Designing a nanobody against a GIY-YIG nuclease

The target is a GIY-YIG nuclease family protein from the Patescibacteria group, possibly one domain of a longer chain. Its site combines a strand running from E51 to D57, a helical surface that includes L24, I25, L28 and I83, and neighboring loops.

Target sequence: MKYTVYVVRNRERNKIYIGYTSNLIKRLARHNKELPGKKSSFTSKMNGHWEVAYSEDHSTIEEAMAREKYLKSYRGRAFIKKIIGQ

Starting nanobody: EVQLVESGGGLVQAGGSLRLSCAASGFTFSEAILTWYRQAPGKEREWVAAIDSGGGTAYADSVKGRFTISRDNSKNTVYLQMNSLKPEDTAVYYCNVLVRKTRTIYLSYWGQGTQVTVSS

Here is the predicted structure of the unmutated complex.
């Protein structure tokens, strides 16, 4: 099974979100979707302009979780900003 | 070098159809994840549809049932078939690709867009 660690970006609000998922395009749809009755993540409360700017594939959920944690750290976010041109 | 060239836009009356194409080069197309976005004048860019390497698809609620994303790996091309067009579909449509750069890392690239205008 493939697990994806991803970075989505809202260019107009200059915001990024880092997460992981087993189905990237469904997660992208959720980030961009306003669904009544679903308690939304941070990204679904903003206008739907989230794009995937970066991703990584991992073979286990443990690897994906560890990588997500690193990317959310100060050094990880600095790496992301550099590689996506922010 | 990654290159994306959108085409197929134009002027169409409400109720009509258009098929957008995004021809890609400079990467392994079959592994890529392809997405269509659009941006209407004075509005923020909006996600429209995505297709993954396995052919799985997802659509924005505003286009579901009217638009179909597809890919042809033999032509390195992703398509957006747009039926039952409405004036609110008027926008520049952008192709976005998530390209494999290493064994595990993917990066995002954008085309320059194609104009779709739907008159009432």

Residues are numbered sequentially along each chain, without an antibody numbering scheme. All structures and binding outcomes here are computed; none has been measured.

In the starting model, the binder's CDR3 runs alongside the target strand, forming backbone hydrogen bonds from T104, Y106 and S108 to target D57, S55 and A53, respectively. CDR2 covers target I25, while framework residues meet the helix and loops.

The first trial introduces G56W/L98Y/S108I, and the result is a large predicted loss. Originally, binder G56 grazes target I25, L98 rests against target V52, and S108 hydrogen-bonds to the strand's backbone. The variant cannot be placed with confidence, so its contacts are unknown. Three larger side chains may crowd the interface, but none can be singled out.

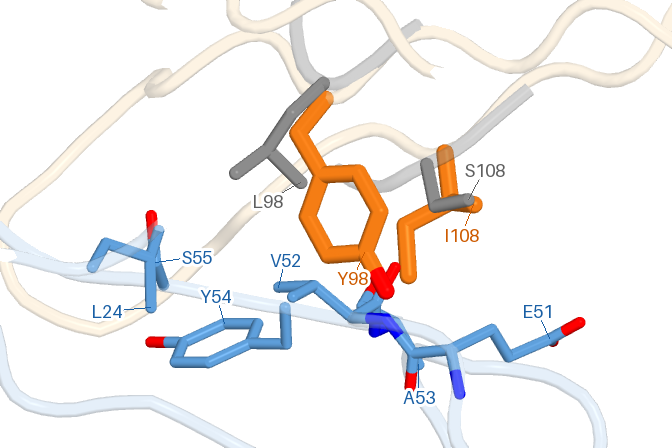
L98Y/S108I laid onto the earlier pose near target V52 and A53, with old side chains gray, new ones orange and target residues blue. Here and below, any dashes link polar atoms that lie close in one sampled model; the discussion ignores those that don't recur across predictions.

With I105L/L107W, predicted binding is reduced. Leucine at 105 keeps the contacts with target Y54 and E56. Binder L107 lies against target Y54 and I83, whereas tryptophan only brushes I83. A poor fit of the broad indole ring is a plausible cause, although the mutations are not separated.

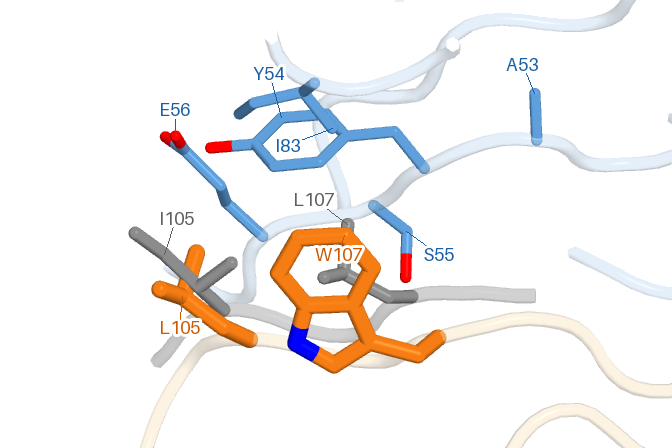
I105L/L107W beside target Y54, E56 and I83.

The next trial, S53E/Y106G, is computed to be strongly favorable. Binder S53 has no steady partner, but glutamate forms a salt bridge with target K2. Glycine at 106 gives up the tyrosine's contacts with target D57, retains the backbone pairing with target S55 and adds a hydrogen bond to that residue. Binder R100 now forms a salt bridge with D57, perhaps using space vacated by the ring, and binder I33 reaches target L24. Either mutation could account for the gain, and both are carried forward in the best design so far.

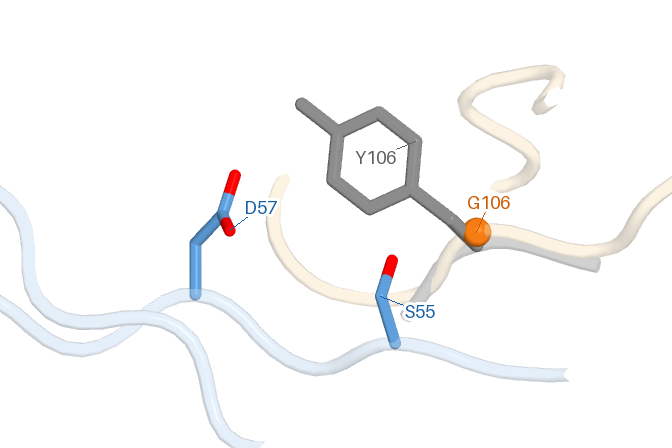
Y106G beside target S55 and D57.

Applied to this design, R100Y/G106Y/S108L is expected to give a much weaker binder. Tyrosine at 100 loses the arginine's salt bridge with target D57 and hydrogen bond to S55. Y106 keeps only the backbone pairing of glycine's bonds to S55, and L108 trades a hydrogen bond to target V52 for contact with E51, V52 and A53. The added packing apparently cannot replace the polar interactions.

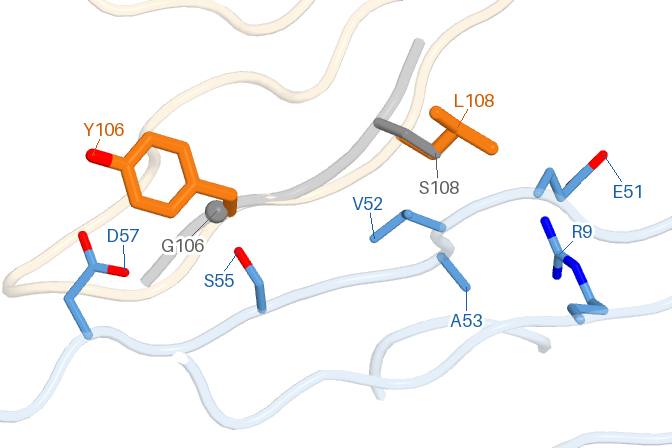
G106Y/S108L along target E51, V52, A53, S55 and D57.

I51F/T104I/G106L also brings a large predicted loss. Binder position 51 loses its faint contact with target I25, while I104 preserves the backbone bond to target D57 and adds contact with E56. Leucine at 106 loses glycine's extra bond to target S55. As in the previous trial, binder I33 leaves target L24, suggesting that a side chain at 106 may shift the wider interface.

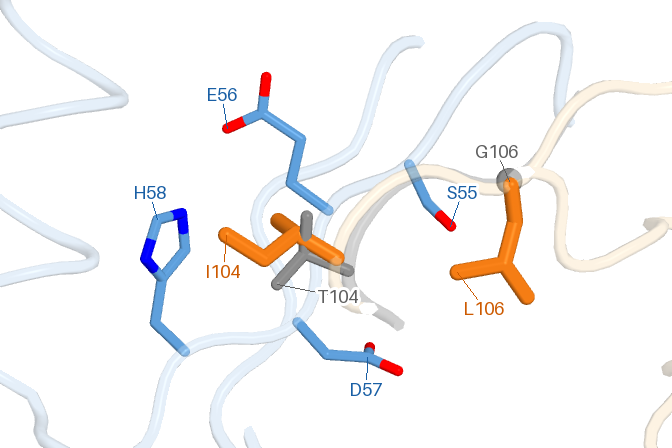
T104I/G106L beside target S55, E56 and D57.

The pair A50Y/T104N is predicted to bind far worse. Beforehand, binder A50 sits against target I25 and T104 pairs with the backbone of target D57; afterward, the model finds no reliable arrangement. Tyrosine may be too large for the alanine's place, though the asparagine could also contribute.

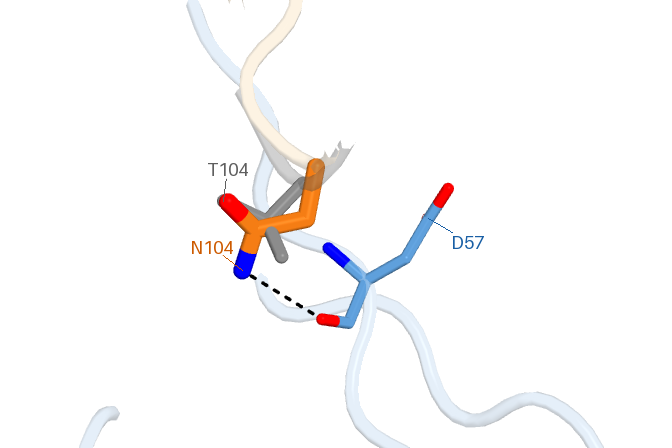
T104N beside target D57.

S108R, tested alone, is computed to be strongly unfavorable. Arginine retains serine's hydrogen bond to the backbone of target V52 and adds contact with V52 and A53, but binder G106 loses its extra bond to target S55. A long, charged side chain may disturb how CDR3 lies along the strand.

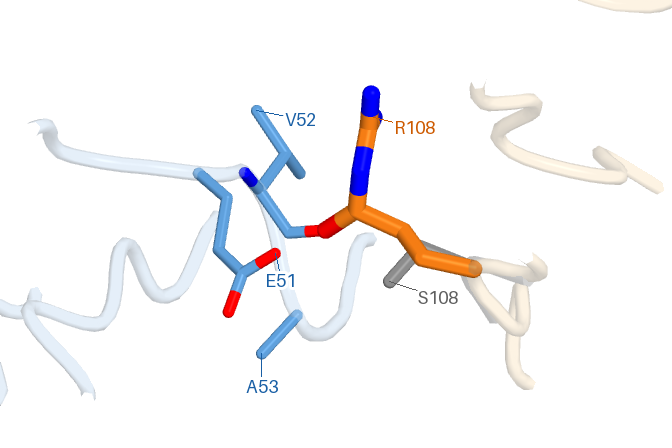
S108R beside target E51, V52 and A53.

For D52Y/I105T/L107I, predicted binding is greatly reduced. The original binder residues cover target I25, Y54 and I83, and the variant has no trustworthy pose to compare with them. Bulk near I25 or altered branching near Y54 could be responsible.

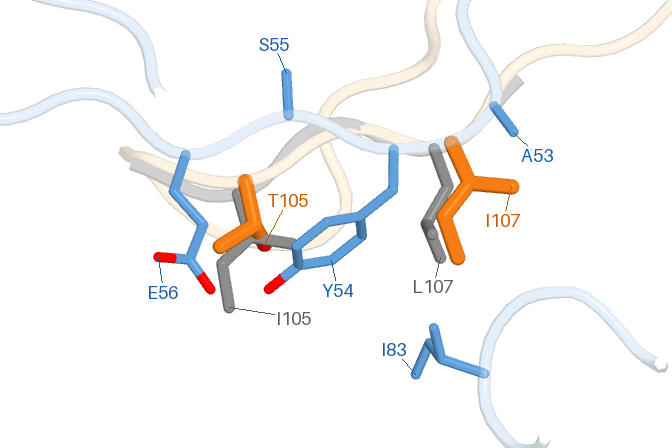
I105T/L107I near target Y54 and I83.

The single mutation L107Y gives a predicted loss. Tyrosine contacts target Y54 and I83 just as leucine does, yet binder G106 again loses its extra bond to target S55. Together with the tryptophan variant, this suggests that leucine fits here better than an aromatic ring.

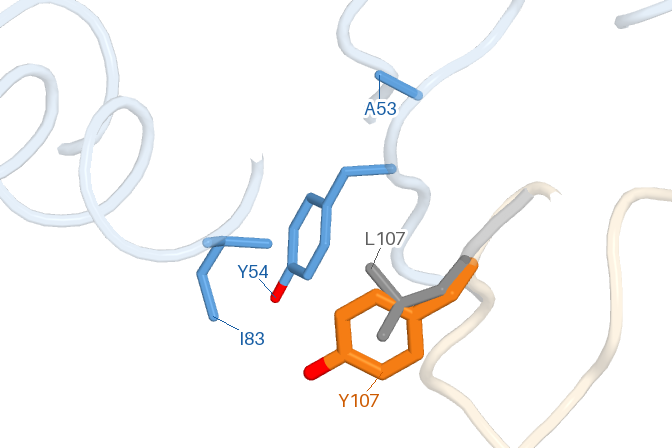
L107Y beside target Y54 and I83.

L98R/S108D is expected to be a far weaker binder. Binder L98 and S108 both meet target V52, through nonpolar contact and a hydrogen bond, respectively, and the variant's placement is too uncertain to interpret. Burying charges beside a valine would be costly, and the aspartate may also be repelled by target E51.

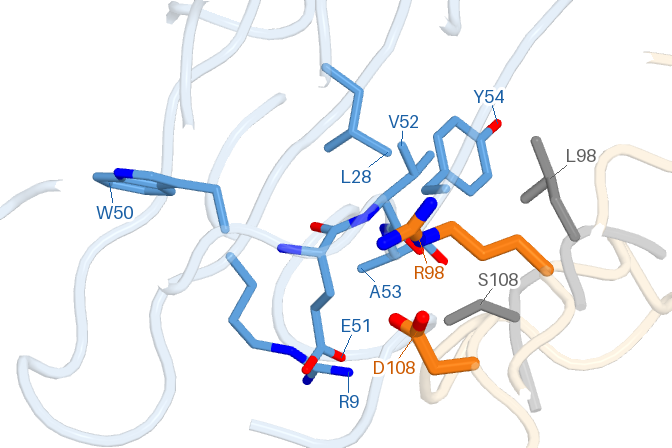
L98R/S108D laid onto the earlier pose near target E51, V52 and A53.

A50I on its own produces a large predicted loss. Isoleucine still touches target I25, but binder I33 loses target L24, W47 loses L28, and R45 loses H49. The larger side chain seems to wedge the surfaces apart, which would also fit the result with tyrosine here.

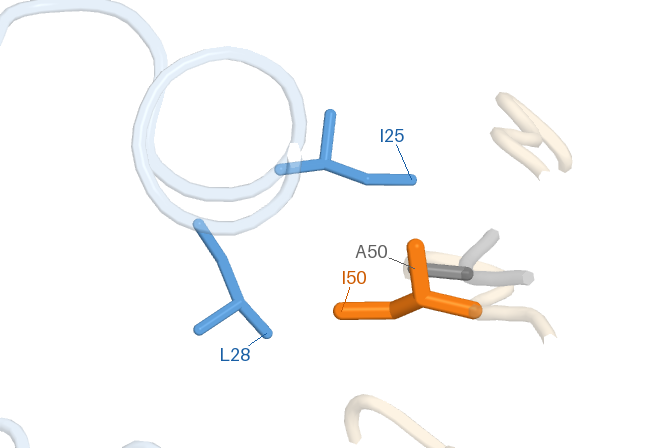
A50I beside target I25 and L28.

With S108P, predicted binding is improved. Proline gives up serine's hydrogen bond to target V52 and nestles against V52 and A53. Leucine and arginine also reach these residues, so contact alone is an unlikely explanation. The compact ring may fill the space while restraining the CDR3 backbone. P108 joins the best design so far.

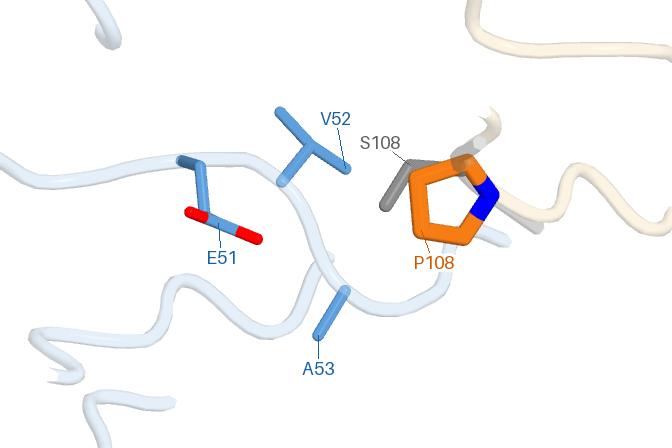
S108P beside target E51, V52 and A53.

Adding L34A/R100K/K101I yields a predicted gain. Binder positions 34 and 101 have no steady target contact before or after. Lysine at 100 keeps the salt bridge with target D57 and remains near the like-charged K2, but lacks arginine's hydrogen bond to S55. These contacts do not explain the gain, and all three mutations are carried forward together.

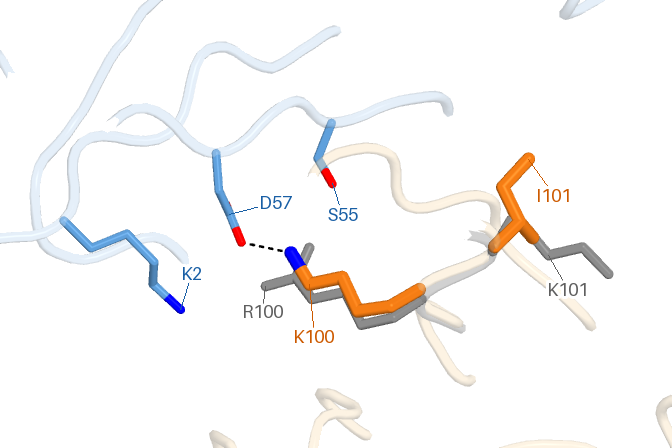
R100K/K101I near target K2, S55 and D57.

L98G is predicted to bind worse. Removing the leucine side chain abolishes its contact with target V52, and small contact gains elsewhere do not compensate. Glycine probably leaves a gap over this nonpolar spot and may loosen the loop.

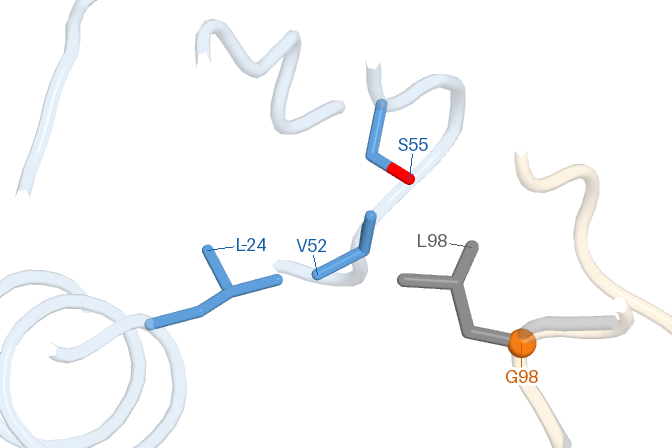
L98G near target L24, V52 and S55.

After Y59F/I105T, predicted binding is essentially unchanged. Binder position 59 merely exchanges a glancing contact with target E34 for one with K33, and threonine at 105 meets target Y54 as isoleucine does. This tolerance suggests that I105T was not the main problem in the earlier triple mutant. Neither mutation is kept.

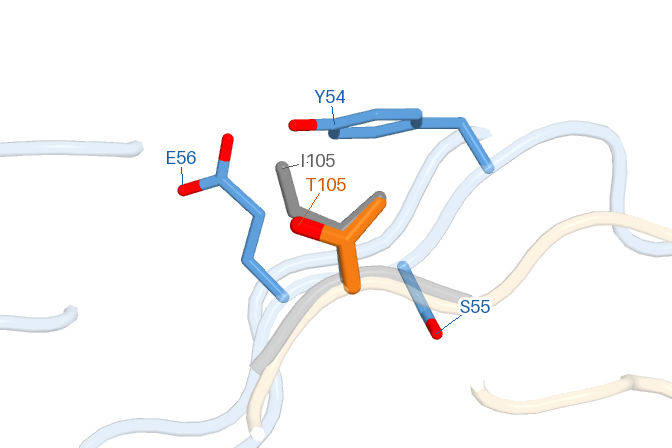
I105T beside target Y54, S55 and E56.

D52S/E53W/P108T is computed to be strongly unfavorable. Serine at 52 maintains contact with target I25, but tryptophan at 53 forfeits the salt bridge with target K2 and finds no steady partner. Threonine at 108 restores a hydrogen bond to target V52 while losing contact with A53. Loss of the salt bridge, the proline or both could explain the result.

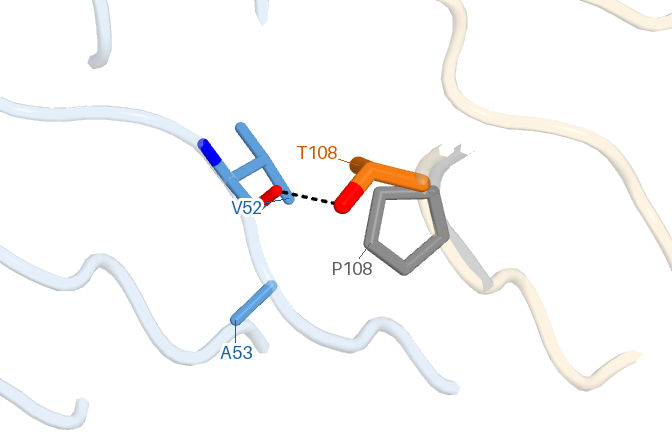
P108T beside target V52 and A53.

The best design overall carries L34A/S53E/R100K/K101I/Y106G/S108P. It is predicted to bind far better than the starting nanobody, and its interface is modeled with confidence.

Final nanobody: EVQLVESGGGLVQAGGSLRLSCAASGFTFSEAIATWYRQAPGKEREWVAAIDEGGGTAYADSVKGRFTISRDNSKNTVYLQMNSLKPEDTAVYYCNVLVKITRTIGLPYWGQGTQVTVSS

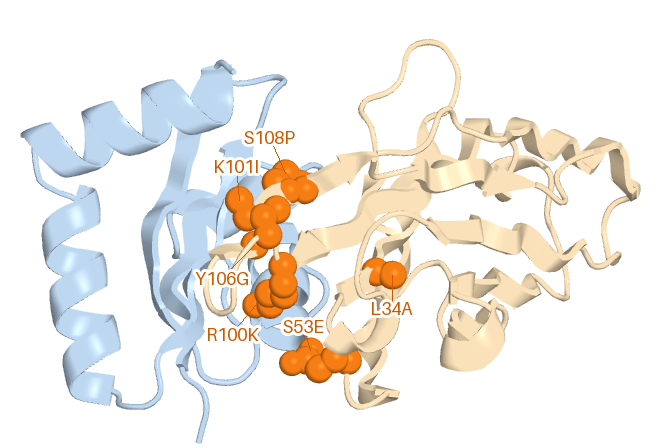
The final complex, with the target pale blue, the binder pale orange and side chains that differ from the start as orange spheres.

Against this target, the predictions favor a CDR3 that lies closely along the strand, with binder positions 104 and 106 pairing with the backbone of target D57 and S55. Glycine at 106 accompanies the best designs, proline is preferred at 108, and leucine suits both 98, over target V52, and 107, near Y54 and I83. Position 105 appears to accept isoleucine or threonine. The favored designs also place an acidic residue at 53 opposite target K2 and a basic one at 100 opposite D57, although neither is tested alone.

On the helix, the predictions favor a small alanine at binder position 50 against target I25, with I33 and W47 covering L24 and L28. Framework residues Y37, E44 and W110, never varied, complete the interface at target W50, R13 and E51. They argue against bulk at binder positions 50 and 106, aromatic rings at 107, a long or charged side chain at 108, and removal of the side chain at 98.